The target is the ChsH2 C-terminal OB-fold domain-containing protein from a Rhodobiaceae bacterium.

Target sequence: MTNQKPIADHLFTWPSNSPKLIGSRDTETGRYFFPSKMSNQHEKVELSRRGKLYTWTVQRFLPKTPFIGGDNPETFEPYAIGYITLPGEIMIESRLVDIDPKDLKIGMEMEVTVVPFVKNEEGEDLMIFAFKPVN

Starting nanobody, numbered sequentially along the chain: QVQLAESGGGLVQPGGSLRLSCSASGGKYPILLMGWYRQAPGKQRELVASIPMFGMAITNYADSVKGRFTISRDNVEKRVYLEMNNLKPEDTAVYYCNAQTKKGNYWGQGTQVTVSS

Structure prediction before any mutation:
């Protein structure tokens, strides 16, 4: 038994000490896609591990939607979503980790990492990609 | 506590289609992942499909349903759907909605899907 598994197959290289996101490249247009597209026109590619932070958002308040999970301050944790430009490839939307959001800066170098997201019913960590500052 | 309500099950002929719906309400912690599991008589419950409830819609499917089933979400209404196409007798099972938070899993009561002539 393992106590960790990826949240979805073929999303990032797993297991790996240096994970890479798995995307695809349209062989006719050269455009990149993430997650990968599965067709004869698209080849799988491992994307660059590093990119530049283009922008981000920080969720500091509970959603206004009818569904209410985590609707009191004790259980709500602010989080940041970043948009990272992988040079010559694609812009990735990802959770940002290992940094206080007030320290984020446009253009800072970010690196892909794999972190726990949620536990399944068997107590195993489902792992997802995130980006962290290079420093 | 998260309350989950499934609908859309029923009896259908092989090759037919059904659309399951699950709504979520309540709960102390944000729902991070929702999905569908199924259990046939005498078998273990198995994952059918899952989708995160925020960020990119990164879907995950069991191999046995890839290309036939599609999971989707409505973040405004906090619902997930399972579109089941080209149904086969082996898809016959009770289908359960599942929601996962950082503190625990929650299950619906289940909805029966029967694929038979």
């Amino acid at each position: 038994m393992t106590n960790q598994k990826p949240i979805a197959d073929h999303l990032f290289t797993w297991p790996s000490n240096s994970p890479k996101l798995i995307g695809s490249r349209d062989t006719e247009t050269g455009r990149y896609f993430f997650p990968s597209k599965m067709s004869n026109q698209h080849e799988k590619v491992e994307l660059s591990r590093r990119g530049k932070l283009y922008t981000w958002t920080v969720q500091r308040f509970l959603p206004k939607t009818p569904f209410i999970g985590g609707d009191n301050p004790e259980t709500f944790e602010p989080y940041a979503i970043g948009y990272i430009t992988l040079p010559g490839e694609i812009m990735i939307e990802s959770r940002l980790v290992d940094i206080d959001p007030k320290d984020l800066k446009i253009g800072m170098e970010m690196e892909v990492t794999v972190v726990p997201f949620v536990k399944n019913e068997e107590g195993e960590d489902l792992m997802i990609f995130a980006f962290k500052p290079v420093n | 506590q998260v309350q989950l309500a499934e609908s859309g099950g029923g009896l259908v002929q092989p090759g037919g289609s059904l659309r399951l719906s699950c709504s979520a309400s309540g709960g102390k912690y944000p729902i991070l992942l929702m999905g569908w599991y199924r259990q046939a008589p005498g078998k273990q419950r198995e994952l059918v499909a899952s989708i995160p409830m925020f960020g990119m819609a990164i879907t995950n499917y069991a191999d046995s349903v890839k290309g036939r089933f599609t999971i989707s979400r409505d973040n405004v209404e906090k619902r997930v759907y399972l579109e089941m196409n080209n149904l086969k007798p082996e898809d016959t099972a009770v289908y359960y909605c599942n929601a996962q938070t950082k503190k625990g899993n929650y299950w619906g009561q289940g909805t029966q899907v029967t694929v038979s002539s």

Every structure and outcome here is a computer prediction, not a laboratory measurement.

The first variant makes the replacement Tyr29→Arg in the nanobody's CDR1 loop, where the tyrosine rests against the target's Thr75. Predicted affinity is about the same, so the starting design remains the running best. Arginine finds no stable partner, which suggests the tyrosine's contact contributes little.

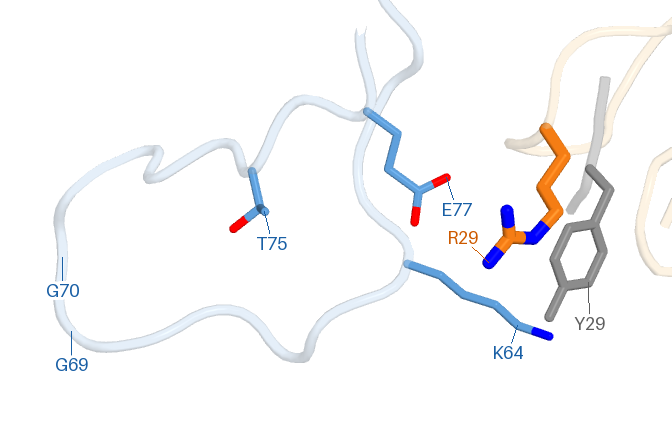
Tyr29→Arg, with the old side chain in gray, the new one in orange and target residues, including Thr75 and Glu77, in blue. Throughout, dashed lines are the polar contacts of just the one model drawn; some don't hold up in repeat predictions, and the text doesn't count them.

Next, Gly26→Trp and Tyr29→Thr in CDR1 come with Ile58→Met in CDR2. On the target, Gly26 grazes Ile68 and Gly69, Tyr29 meets Thr75, and Ile58 lies against Leu11 and Phe129. Predicted binding is much weaker. The nanobody cannot be placed reliably, so contacts cannot show which replacement is responsible.

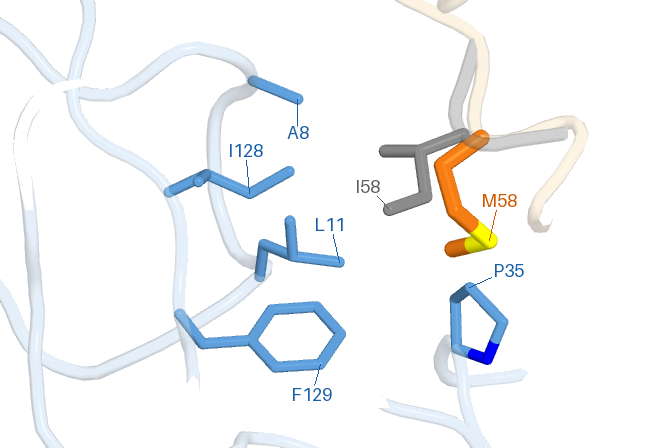
Ile58→Met, overlaid on the earlier design's pose, near target Leu11, Ile128 and Phe129.

Pro52→Val changes a CDR2 residue that only brushes the target's Ile7 and Phe117. This variant is predicted to bind much more tightly and becomes the running best. Valine nestles against both residues, probably because its branched, nonpolar side chain fills space that the proline ring leaves open.

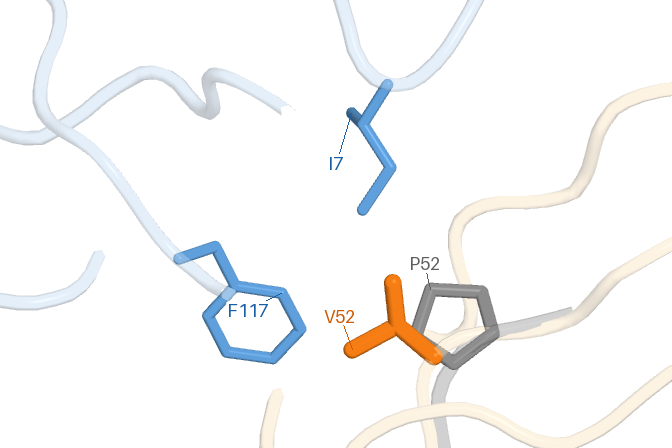
Pro52→Val beside target Ile7 and Phe117.

In CDR1, Lys28→Thr replaces a residue with backbone hydrogen bonds to the target's Gly70 and Thr75. The prediction hardly moves, and lysine stays. Threonine merely skims target Pro63, so those bonds appear dispensable.

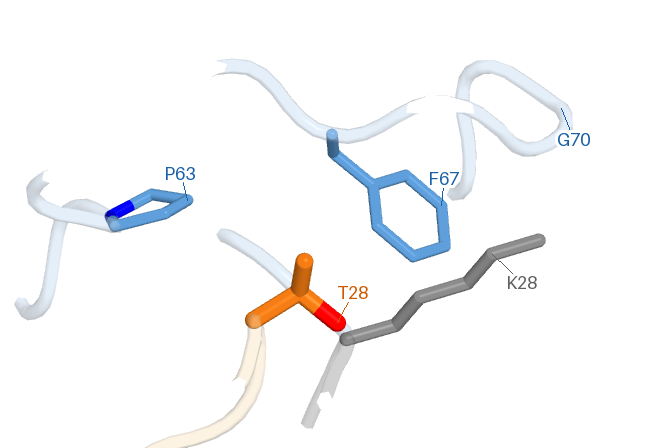
Lys28→Thr with target Pro63, Phe67 and Gly70.

Tyr29→Phe removes the hydroxyl from the nanobody ring that leans on target Thr75. The predicted effect is neutral, leaving the running best unchanged. Phenylalanine keeps the contact, for which the ring alone seems sufficient.

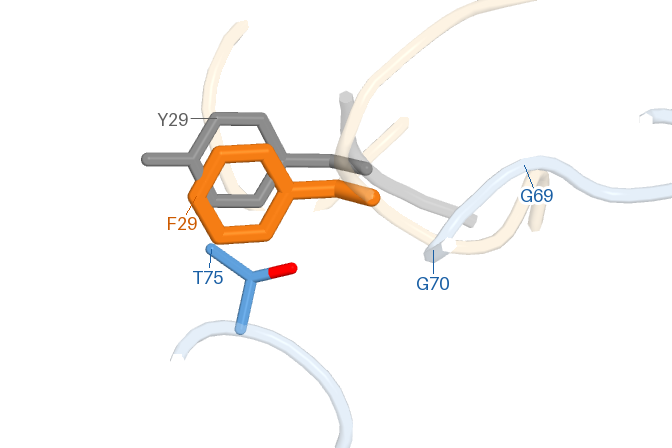
Tyr29→Phe with target Gly69, Gly70 and Thr75.

Gly27→Ser adds a small polar side chain where CDR1 passes lightly over the target's Gly69 and Gly70. Predicted affinity holds level, and the variant is set aside. The nanobody shifts position, with serine making no lasting contact.

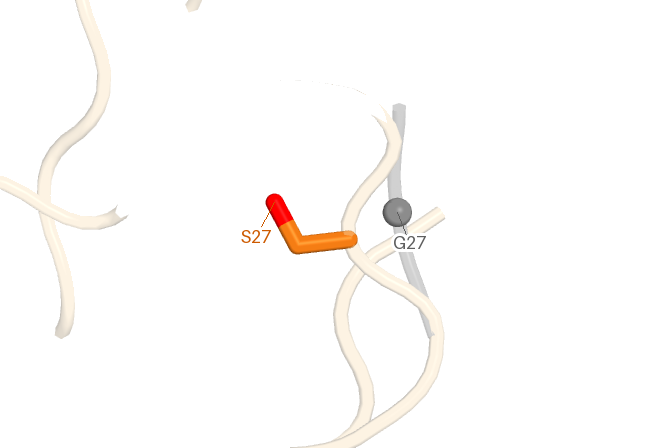
Gly27→Ser, with the old binder overlaid on the new pose and no target residue close enough to draw.

Gly27→Ala puts a methyl group at the same lightly engaged spot. This too ties in the prediction and is not kept. The pose moves, alanine grazes target Phe61, and the nanobody's Gln100 settles against target Val118, apparently for no net gain.

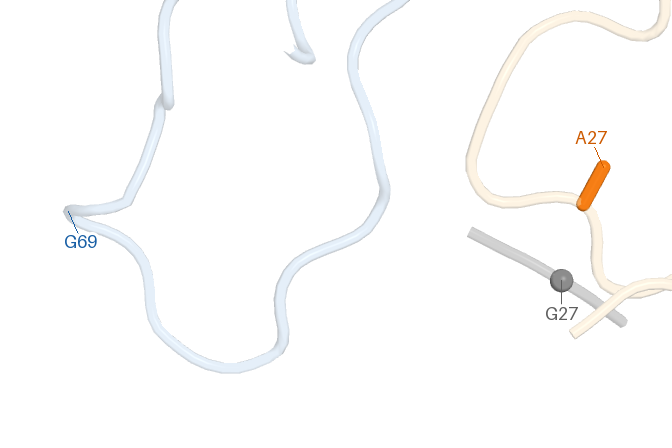
Gly27→Ala near target Gly69.

Another variant combines Gly26→Met and Ile31→Leu in CDR1 with Asn105→Ser in CDR3. Gly26 shares a backbone hydrogen bond with target Gly69, Ile31 has no regular partner, and Asn105 skirts target Lys119, Asn120 and Glu121. Predicted binding is essentially unchanged, and the running best stands. Neither Met26 nor Leu31 holds a contact, and Ser105 just reaches Glu121, suggesting these positions bear little load here.

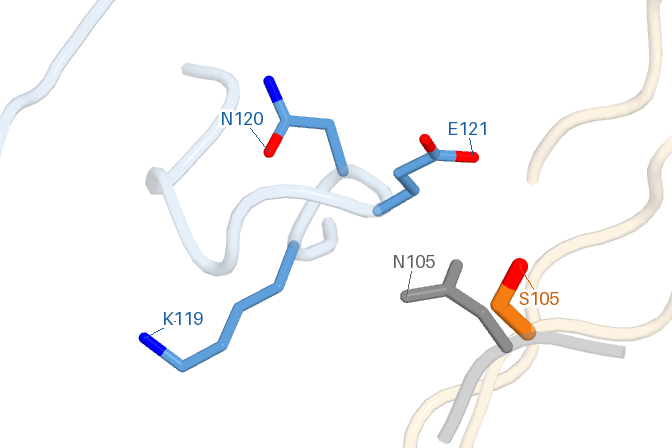
Asn105→Ser beside target Lys119, Asn120 and Glu121.

Val52→Arg and Gly55→Trp in CDR2 arrive with Gln100→Lys in CDR3. Val52 sits against target Ile7 and Phe117, Gly55 is at the edge of target Ile81 and Glu93, and Gln100 brushes target Val118, Lys119, Asn120 and Leu126. Predicted affinity falls sharply, and no dependable pose emerges. Charges beside nonpolar surfaces or a bulky ring in place of glycine could each be to blame.

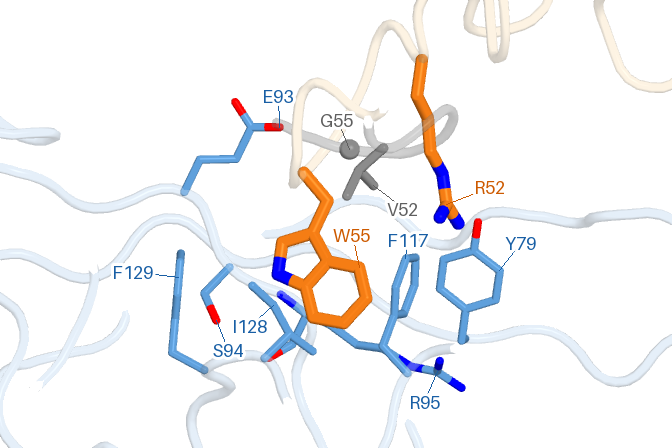
Gly55→Trp and Val52→Arg among target residues including Glu93, Phe117 and Ile128.

Thr59→Glu introduces a negative charge at a CDR2 position in faint contact with target Ala8. The predicted effect is negligible, so threonine stays. Glutamate touches Ala8 just as faintly, probably too far out to matter.

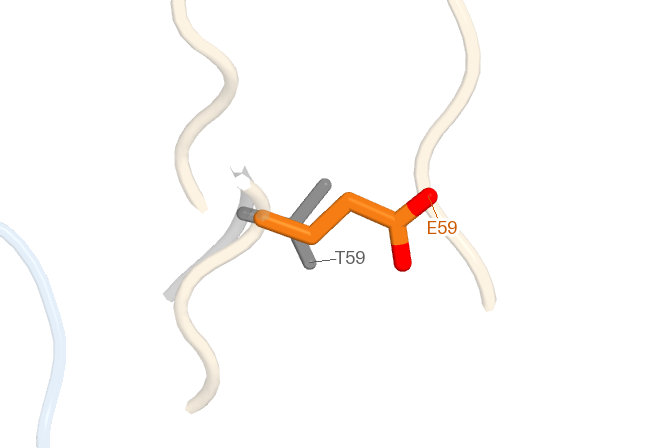
Thr59→Glu, with no target residue near enough to draw.

Val52→Leu lengthens the nanobody side chain seated on target Ile7 and Phe117. It comes out behind in the prediction, and valine is retained. Leucine keeps Phe117 but trades Ile7 for target Ile128, which in turn loses its contact with the nanobody's Ile58. Shape seems to matter here as well as hydrophobicity.

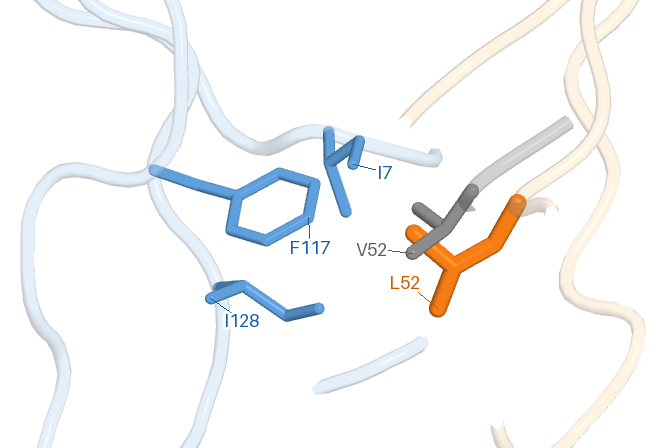
Val52→Leu with target Ile7, Phe117 and Ile128.

Lys28→Thr returns alongside Pro30→Arg and Gln100→Met. Beforehand, Lys28 hydrogen-bonds to target Gly70 and Thr75, Pro30 rests on target Phe67, and Gln100 loosely borders target Val118, Lys119, Asn120 and Leu126. Predicted affinity rises, and all three enter the running best.

Met100 now presses against Val118, Asn120 and Leu126, and the nanobody's Asn105 gains a hydrogen bond to the backbone of Lys119. Thr28 and Arg30 make only glancing contacts. A flexible, nonpolar methionine plausibly suits that patch better than glutamine, and Lys28→Thr alone was neutral, but no variant separates the effects of Met100 and Arg30.

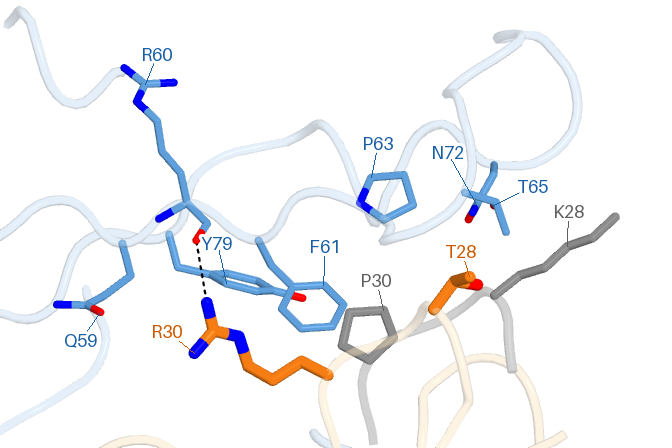
Pro30→Arg and Lys28→Thr with target residues including Gln59, Thr65, Asn72 and Tyr79.

Tyr29→Phe is tried on this new background, where the tyrosine lies against target Asn72. Predicted binding is much the same, and tyrosine stays. Phenylalanine only skims target Glu74 and Thr75, again suggesting that little depends on this side chain.

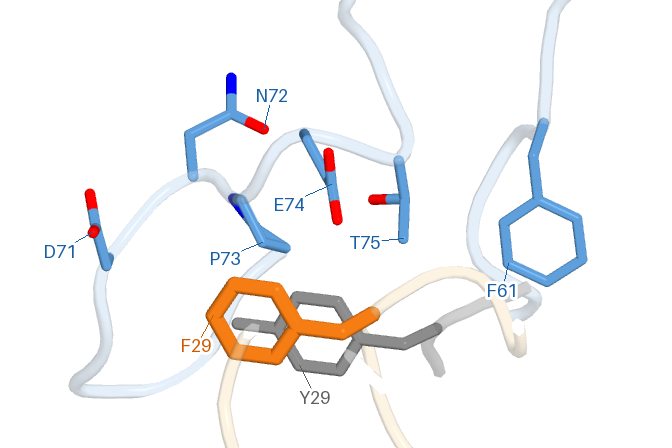
Tyr29→Phe near target Asn72, Glu74 and Thr75.

Phe54→Ile exchanges a CDR2 ring lying on the target's Tyr79 and Ile81 for a smaller, branched side chain. Predicted binding is stronger, making this the running best. Isoleucine keeps Tyr79 and meets target Arg95 and Phe117. The nanobody's Val52 also reaches target Ile128, and its Arg30 hydrogen-bonds to the backbone of target Glu77. Less bulk may let the loops settle closer.

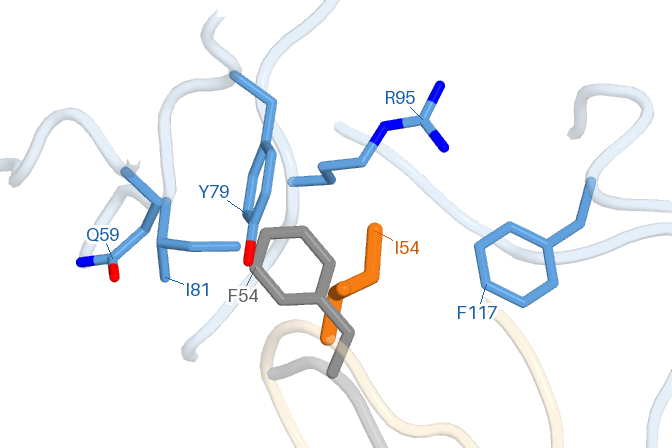
Phe54→Ile amid target Tyr79, Ile81, Arg95 and Phe117.

Ile58→Pro in CDR2 is combined with Lys103→Arg and Asn105→Tyr in CDR3. Ile58 fits against target Leu11, Ile128 and Phe129, Lys103 grazes target Glu74, and Asn105 bonds to the backbone of target Lys119. The variant is predicted to bind far more weakly, with no trustworthy pose to inspect. Proline might distort the backbone and tyrosine might forfeit the hydrogen bond, but the cause is unresolved.

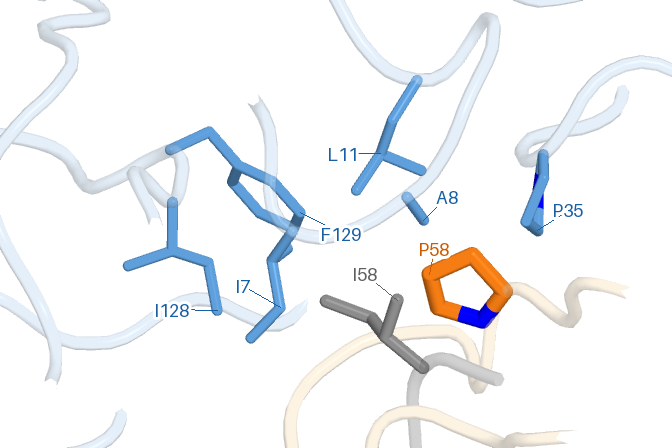
Ile58→Pro with target residues including Leu11, Ile128 and Phe129.

Gly55→Ser, Ile58→Gly and Thr59→Tyr all fall in CDR2. Gly55 lightly touches target Ile81 and Glu93, Ile58 occupies the target's Leu11, Ile128 and Phe129 patch, and Thr59 brushes target Ala8. The predicted effect is negative, and none is kept.

Ser55 engages Ile81, while Tyr59 lies against target His10 and Pro35 and makes a backbone hydrogen bond to His10. Yet Gly58 scarcely reaches Leu11, and the nanobody's Val52 and Met56 lose target Ile7 and Phe34, respectively. The lost hydrophobic packing probably outweighs the gains.

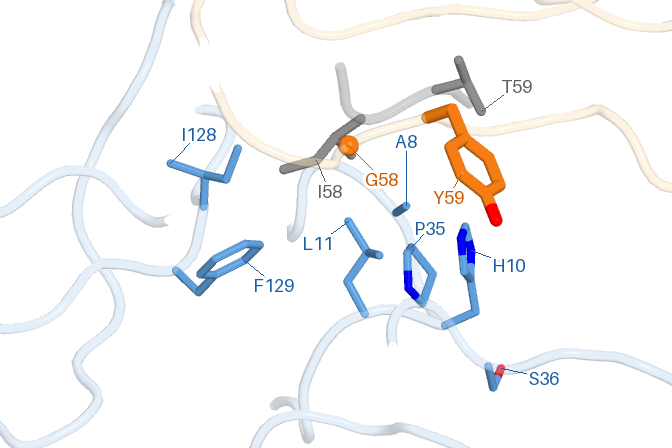
Ile58→Gly and Thr59→Tyr near target His10, Leu11, Pro35 and Phe129.

The best design overall carries Lys28→Thr, Pro30→Arg, Pro52→Val, Phe54→Ile and Gln100→Met, and is predicted to bind much more tightly than the starting nanobody.

Final sequence: QVQLAESGGGLVQPGGSLRLSCSASGGTYRILLMGWYRQAPGKQRELVASIVMIGMAITNYADSVKGRFTISRDNVEKRVYLEMNNLKPEDTAVYYCNAMTKKGNYWGQGTQVTVSS

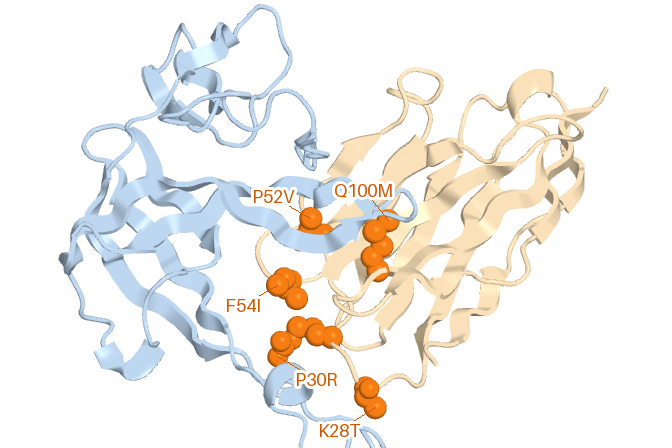
The final complex, with the target in pale blue, the nanobody in pale orange and side chains that differ from the start as orange spheres.

For this target, the predictions favor well-fitted nonpolar side chains in CDR2. Compact Val52 suits target Ile7, Phe117 and Ile128, and branched Ile54 suits target Tyr79, Arg95 and Phe117, each supported by a single replacement. Ile58, on target Leu11, Ile128 and Phe129, looks worth preserving, although it was only changed in combinations. Met100 against target Val118 and Arg30 beside target Tyr79 are favored as part of a group.

The modelled interface also includes nanobody residues that were never varied, such as Leu32 and Leu33 on target Val118, Met56 on target Phe34 and Pro35, and Arg45 in a salt bridge with target Glu121. Nanobody positions 27 to 29 seem tolerant, with no single replacement there changing predicted affinity appreciably. The predictions argue against proline or the longer leucine at 52, combinations that remove Ile58, and adding charge and bulk together at 52, 55 and 100.